A tyrosine in the middle of a C-terminal strand is the landmark of this site on an archaeal NAD(P)H dehydrogenase (quinone), the target of a 65-residue minibinder. All structures and effects on binding described here come from computational prediction, not from laboratory measurement.

Target sequence: MVDKKILITYASSTGSTEKLAQIIAEGIKKVDGVSFEMKRAKDIRPDDVASANGYAFGSHSASEYMDGEIKNLFEGLSSVKEKMSGKPVLLFTTGQGKQAAALASMEKLVAVFNPGWIKPGLAVKGMPGESDKANAIEMGEKLADAVKKTQKPTYIVA

Starting binder: SKRLIQIYWDIETEKYVFRINDAPPVLIKGPGPDTEAMLAAVDKVRGLLTPEEYAMLREAVKENQ

Predicted starting complex, target first:
Amino acid sequence: MVDKKILITYASSTGSTEKLAQIIAEGIKKVDGVSFEMKRAKDIRPDDVASANGYAFGSHSASEYMDGEIKNLFEGLSSVKEKMSGKPVLLFTTGQGKQAAALASMEKLVAVFNPGWIKPGLAVKGMPGESDKANAIEMGEKLADAVKKTQKPTYIVA
Amino acid sequence: SKRLIQIYWDIETEKYVFRINDAPPVLIKGPGPDTEAMLAAVDKVRGLLTPEEYAMLREAVKENQ
């Protein structure tokens, strides 16, 4: 029985970013007891984020920055901020030279949620090649291993 | 007034992170995220909690099994 779930979400339906998400999922599949759901960023609701045990957030680069759809997602998550604390997060980007800068832009926004970072993030030039594939599978597996060990954030209001 | 009190295991730094509202966190060393270890971490910061807050936080940790 699977009782832990990873939300894989990404901005833009570019072939490269979607492919990288699929390869990360291949790594996740290697870990028993963890499942995943892939959705485009525009289709994510706060409850999807609150109920997940860990995350892979991805974007193509837009002039050294994350795509607007993923940025809008992050800005809409204030209502579930405390439900994200400590949960594993892997970030990934693709681009034609600016993918590392885009990754850094996502790190800044996601940091406000106090994530358990899975590092390094993945910044891939163009369509993932063989070394990119090997790295992405490894990081997907690492994310899933961390998710198996993660408990829900514990908080009270008192 | 009421306070938001959190504790969680940070997998990157391998420490418990204890927070009251937006104050700087207290970082606590420990063996990992299991319930018993988390309860021990709560006990280390007991002096920062009222008796009610302490009891509530320990119950919340137990419920996260």

That tyrosine is the target's Y155. The binder's first strand pairs with the strand carrying it, through backbone hydrogen bonds from R3, I5 and I7 to target A158, I156 and T154. The binder's second helix lies alongside, and a loop reaches target P88, G116 and W117. Below, residues numbered up to 65 are the binder's and higher ones are the target's. Each variant is built on and compared with the baseline, the best design so far.

## Positions 53 and 57

What happens when E53S and L57V shorten two side chains in the second helix?

The variant is expected to be a much weaker binder and is dropped. L57 rested on target I156, while E53 only grazed I156 and A158. Valine may not reach far enough, but the variant cannot be placed reliably, and neither mutation is isolated.

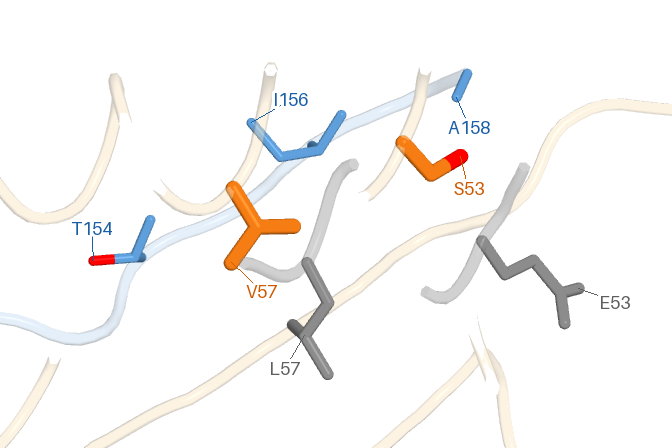
L57V and E53S near target T154, I156 and A158, with old side chains gray, new ones orange and target residues blue. These views use one predicted model apiece and draw its polar contacts as dashes; the description keeps to bonds found in a majority of the models.

## Positions 34 and 57

How does D34A, in a loop, fare together with L57P?

Much weaker binding is predicted, so the baseline stays. D34 only brushed target Q151. The new arrangement is uncertain, but proline is the likelier culprit, since it disrupts helices and replaces the leucine covering I156.

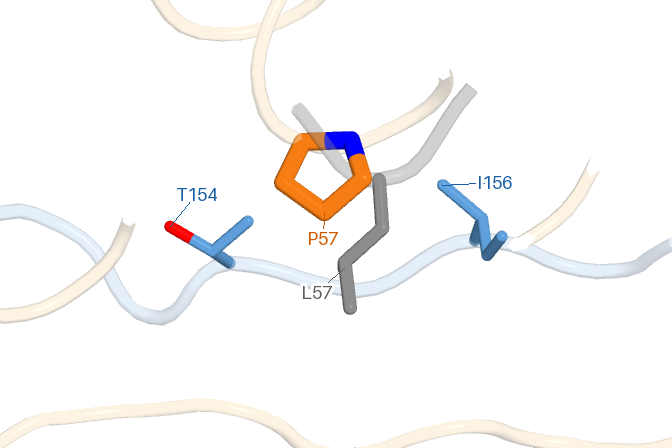
L57P, overlaid on the baseline pose, beside target T154 and I156.

## Positions 60 and 64

What do A60Y and N64Y, two tyrosines in the second helix, bring?

They are expected to make a far weaker binder and are discarded. A60 sat lightly against the target strand, and N64 hydrogen-bonded to T154 and the backbone of K152 and P153. No dependable complex emerges; the rings plausibly crowd the strand and sacrifice those bonds.

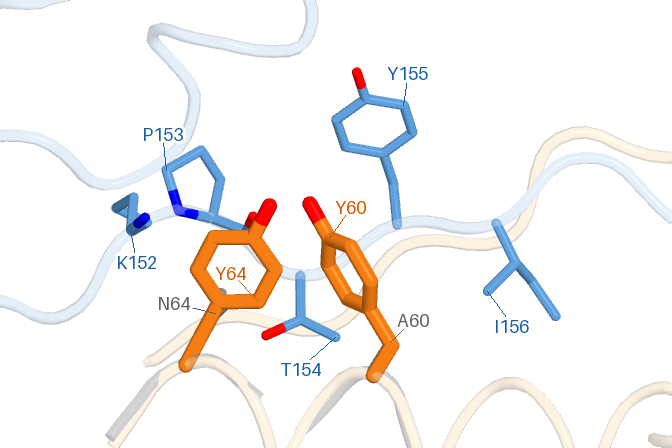
N64Y and A60Y, overlaid on the baseline pose, along target K152 to I156.

## Positions 4 and 11

Suppose L4E charges the first strand and I11K the following loop: what results?

A much weaker binder is expected, and neither mutation is kept. L4 lay against target Y155, and I11 against P88 and G116. Burying charge at either spot could be costly, though there is no trustworthy pose to show it.

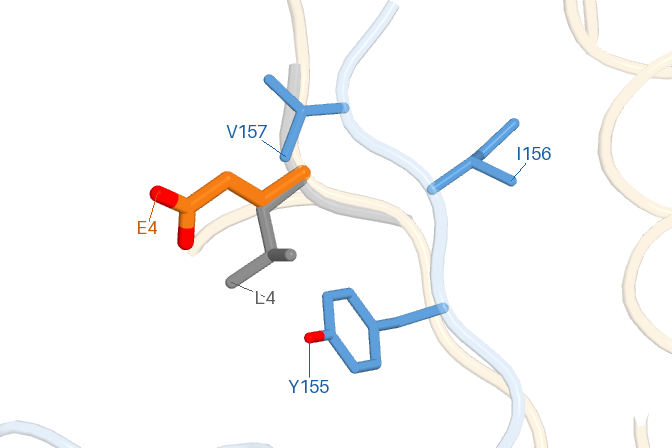
L4E, overlaid on the baseline pose, near target Y155, I156 and V157.

## Positions 2 and 6

What follows from K2V near the N-terminus and Q6S in the first strand?

Predicted binding is weaker, and the baseline holds. K2 leaned on target V157 and A158; Q6 hydrogen-bonded to S85 and touched Y155. Serine may cover that ring poorly, but the variant's placement is unresolved and K2V could contribute.

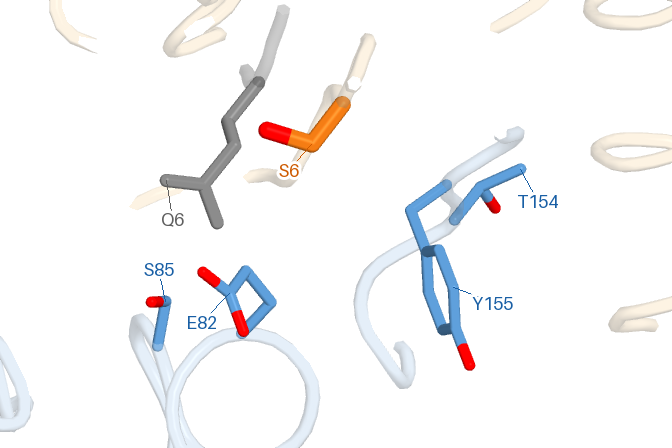
Q6S among target E82, S85, T154 and Y155.

## Position 12

Does E12M, which removes a charge from the loop, alter binding?

The variant is expected to bind about as well and is not adopted. E12 touched target W117 and formed a salt bridge with K119; methionine meets I118 instead. Binder I11 shifts from P88 and G116 to K149, and D22 gains a salt bridge with K81, so gains may offset losses.

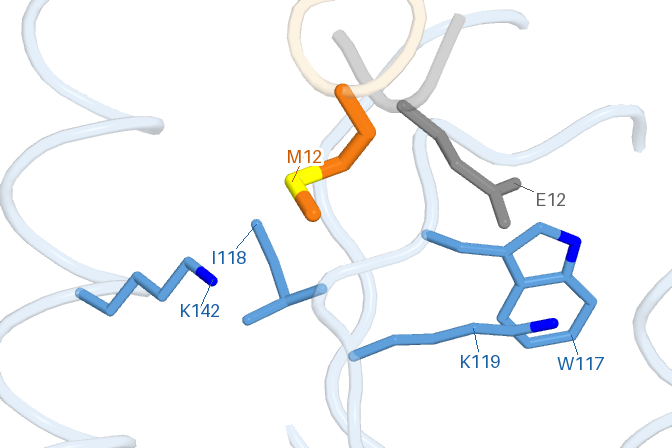
E12M with target W117, I118, K119 and K142.

## Position 53

What if E53F puts an aromatic ring on the second helix?

This is expected to be a weaker binder and is set aside. E53 made only glancing contact with target I156 and A158, and the variant has no reliable placement, so contacts do not explain the loss.

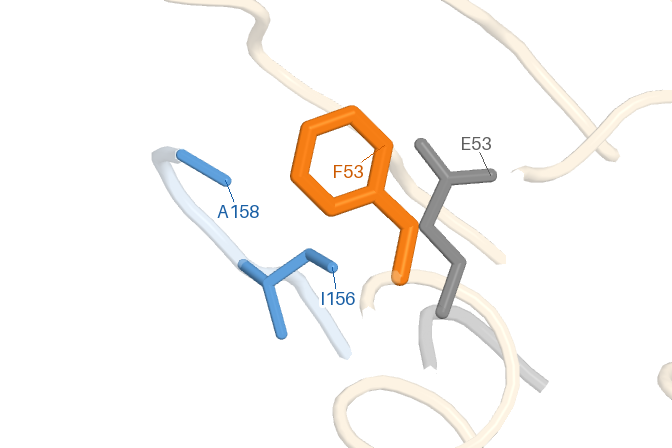
E53F beside target I156 and A158.

## Position 11

How much does I11V, removing one methyl group from the loop, matter?

The variant is expected to be a much stronger binder and becomes the baseline. Valine lies against target P88 and G116 just as isoleucine did. The contacts alone give no explanation, though a smaller side chain may let the loop settle more comfortably.

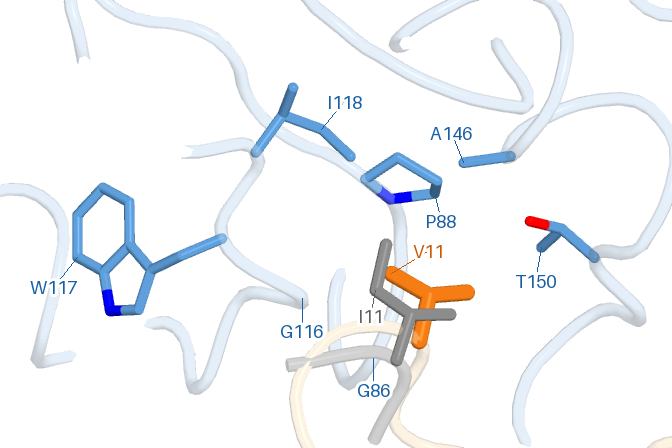
I11V among target G86, P88, G116 and A146.

## Positions 6 and 27

What comes of pairing Q6L in the first strand with L27D in the third?

Far stronger binding is predicted, and both mutations join the baseline. L6 gives up the hydrogen bond to target S85 but nestles against E82, S85 and Y155. Elsewhere, Y8 reaches N114, and V11 and E12 gain hydrogen bonds to the backbones of G86 and W117. Position 27 has no lasting target contact, making Q6L the likelier cause, though it is not isolated.

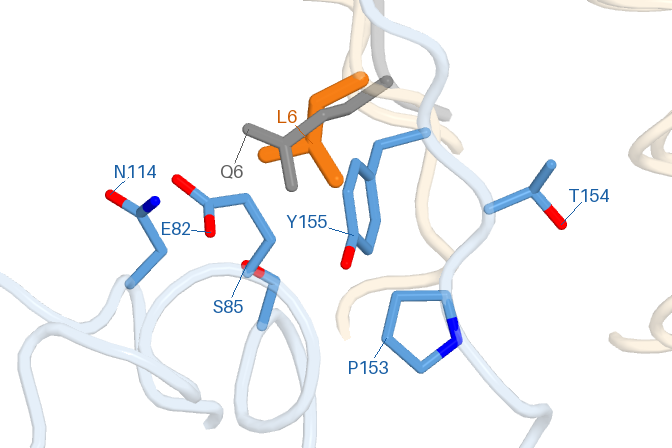
Q6L near target E82, S85, N114 and Y155.

## Positions 11 and 12

How does the loop respond to V11A with E12Q?

The result is expected to be a much weaker binder and is rejected. V11 bonded to the backbone of target G86 and fitted against P88, G116 and A146; alanine merely skims G86 and A146. Q12 still touches W117 but loses the hydrogen bond to its backbone. An underfilled pocket may explain part of the drop.

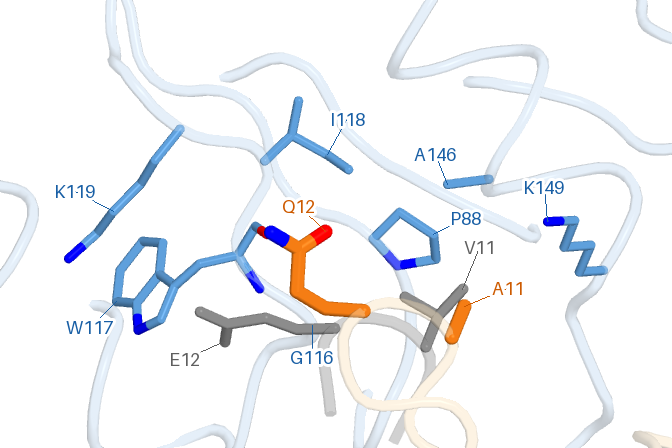
E12Q and V11A with target P88, G116, W117 and A146.

## Position 60

What does A60K do in the second helix?

It is predicted to weaken binding greatly, so alanine stays. A60 lay close to target T154, Y155 and I156, and the lysine variant finds no convincing pose. Together with the earlier tyrosine pair, this suggests little room here.

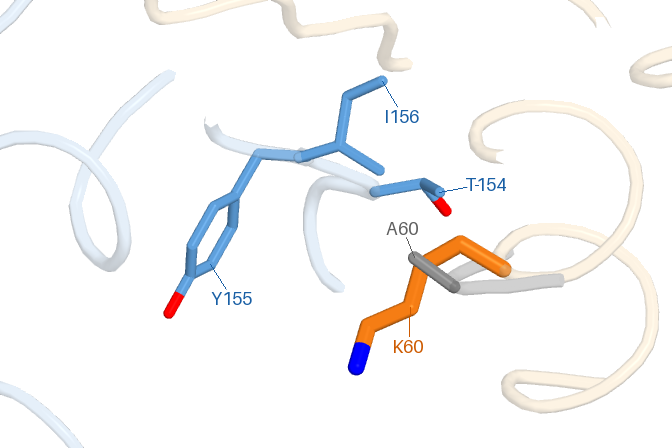
A60K facing target T154, Y155 and I156.

## Positions 11 and 34

Where do the loop mutations V11I and D34S lead?

They lead to what is expected to be a weaker binder, which is not retained. S34 preserves D34's backbone hydrogen bond to target Q151. I11 keeps P88 and G116 but loses A146 and the G86 bond, while E12 loses its bond to W117. This agrees with the earlier preference for valine.

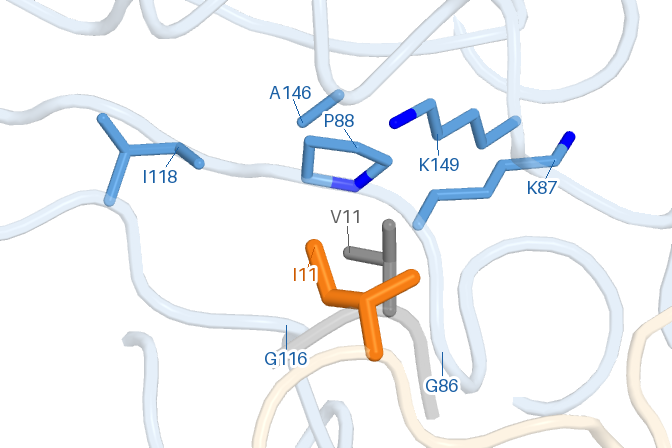
V11I among target G86, P88, G116 and A146.

## Positions 4 and 53

What is the effect of L4F in the first strand plus E53D in the second helix?

The prediction is a far weaker binder, leaving the baseline unchanged. L4 fitted against target E82 and Y155, whereas E53 was peripheral. Phenylalanine may be too bulky, and aspartate suits helices poorly, but no reliable structure separates these possibilities.

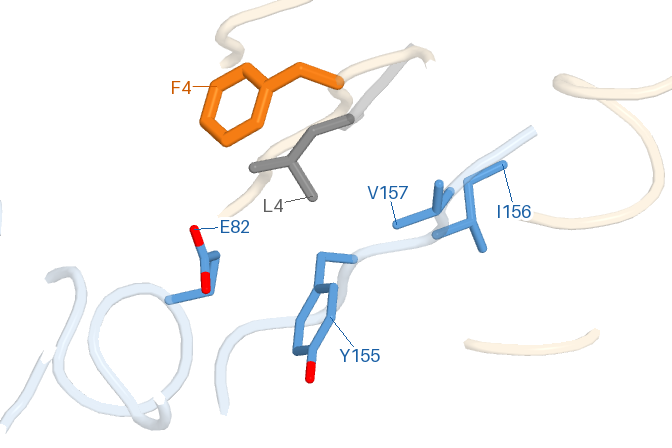
L4F, overlaid on the baseline pose, near target E82 and Y155.

## Position 6

Does L6V, a shorter side chain on the first strand, make a difference?

Expected binding is essentially unchanged, and leucine is retained. Valine loses target E82 and S85 but still touches Y155, suggesting that nonpolar contact with the ring is what counts most here.

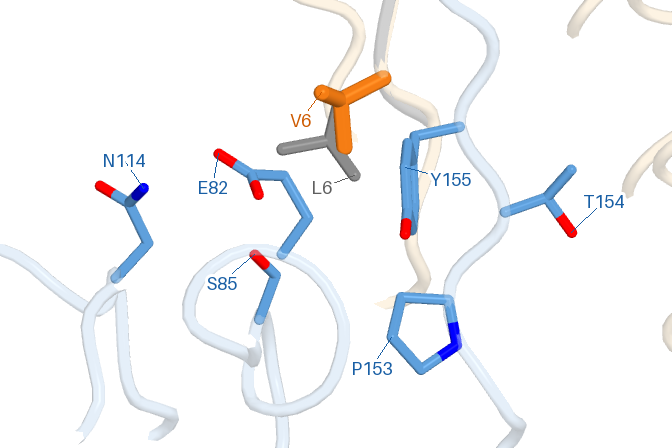
L6V with target E82, S85 and Y155.

## Positions 9 and 34

How do W9K in the first strand and D34E in a loop compare with the baseline?

The pair is expected to give a weaker binder and is left behind. W9 brushed target S85, G86, K149 and Q151; lysine brushes only G86 and Q151. E34 keeps the backbone bond to Q151, and P33 gains one. These small changes do not clearly account for the result.

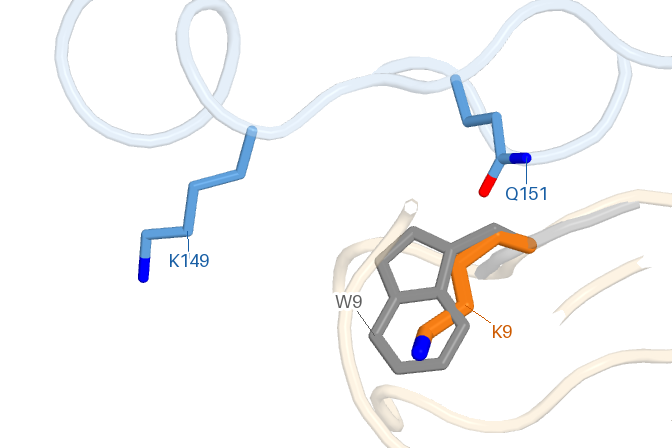
W9K near target K149 and Q151.

## Positions 10 and 34

What happens when D10N in the first strand and D34N in a loop turn acids into amides?

A stronger binder is expected, and it becomes the baseline. N10 still grazes target G86, P115 and G116, and N34 retains the backbone bond to Q151. Elsewhere, binder Y16 gains contact with Q151 and R19 hydrogen-bonds to N114. Removing charge may help these neighbors settle, but neither mutation can be credited alone.

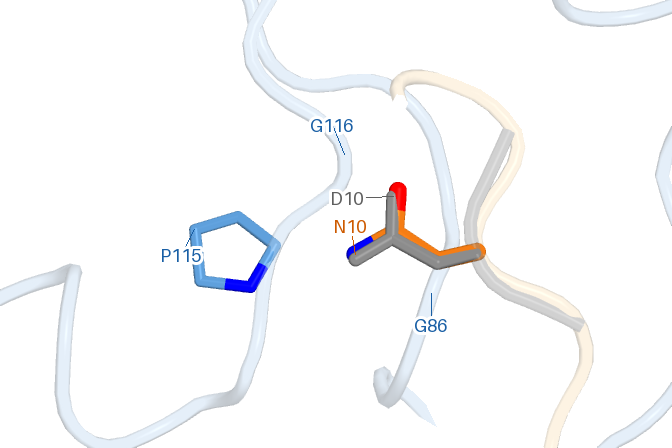
D10N beside target G86, P115 and G116.

## Position 21

What does N21D, adding an acid to a loop, change?

Predicted binding stays about level, and the mutation is not carried forward. Neither residue contacts the target consistently. The salt bridge from E12 to target K119 disappears, again suggesting that it is dispensable.

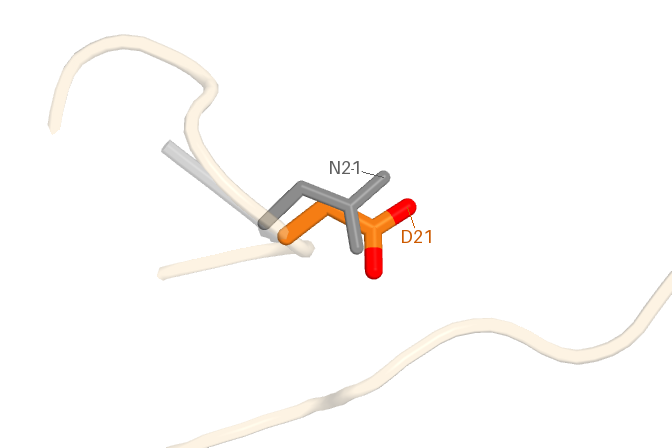
N21D, with no target residue close enough to draw.

## Positions 1 and 8

How does S1F at the N-terminus combine with Y8Q in the first strand?

The combination is expected to be a much weaker binder and is dropped. S1 hardly met target A158, but Y8 spanned S85, G86, N114 and P153. Losing that broad ring is the more plausible cause, although the mutations are not separated and the new pose is uncertain.

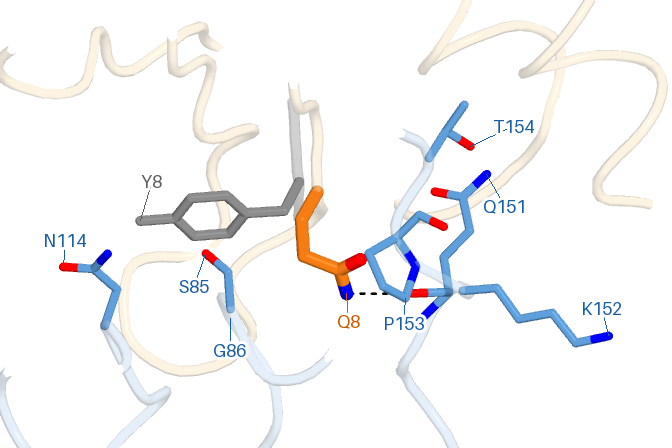
Y8Q among target S85, G86, N114 and P153.

## Positions 4 and 56

What results from L4N in the first strand with M56I in the second helix?

A comparable binder is expected, so the baseline stands. N4 loses target E82 but stays against Y155 and hydrogen-bonds to it. I56 touches I156 as well as A158, and Q65 gains a hydrogen bond to Q151. These additions may compensate for the missing leucine.

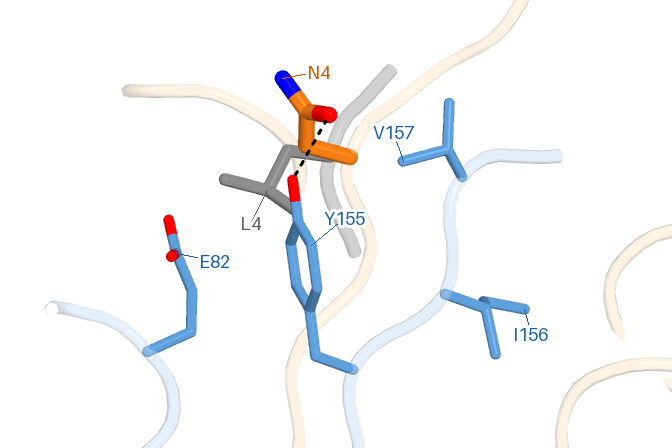
L4N near target E82, Y155, I156 and V157.

## The design and its target

The best design carries Q6L, D10N, I11V, L27D and D34N, and is expected to be a much stronger binder than the start, with a confidently predicted interface.

Final binder: SKRLILIYWNVETEKYVFRINDAPPVDIKGPGPNTEAMLAAVDKVRGLLTPEEYAMLREAVKENQ

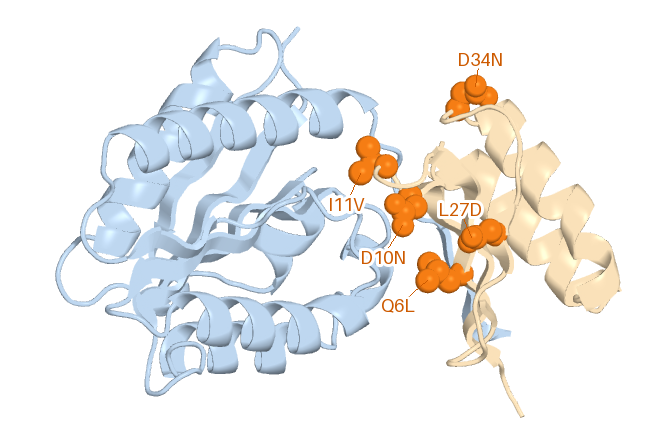
The final complex, with the target pale blue, the binder pale orange and side chains that differ from the start as orange spheres.

The predictions favor a binder that pairs its backbone with target T154 to A158 through positions 3, 5 and 7, then covers that strand's side chains. Against Y155, position 6 does well with leucine or valine, and position 4 with leucine or, alongside M56I, asparagine. In the second helix, the favored arrangement keeps leucine at 57 against I156, a small residue at 60 and a hydrogen-bonding asparagine at 64, though the evidence for 57 and 64 comes from paired mutations.

At the target's loops, the clearest preference is valine at position 11, sized to sit among P88, G116 and A146 while its backbone bonds to G86. Tyrosine at 8 also appears worth keeping, as do neutral amides at 10 and 34, whereas the salt bridge to K119 seems optional.

The predictions disfavor lysine at 60 and phenylalanine at 53. With less certainty about individual blame, they also argue against proline in the second helix, charge at 4 or 11, and shrinking position 11 to alanine.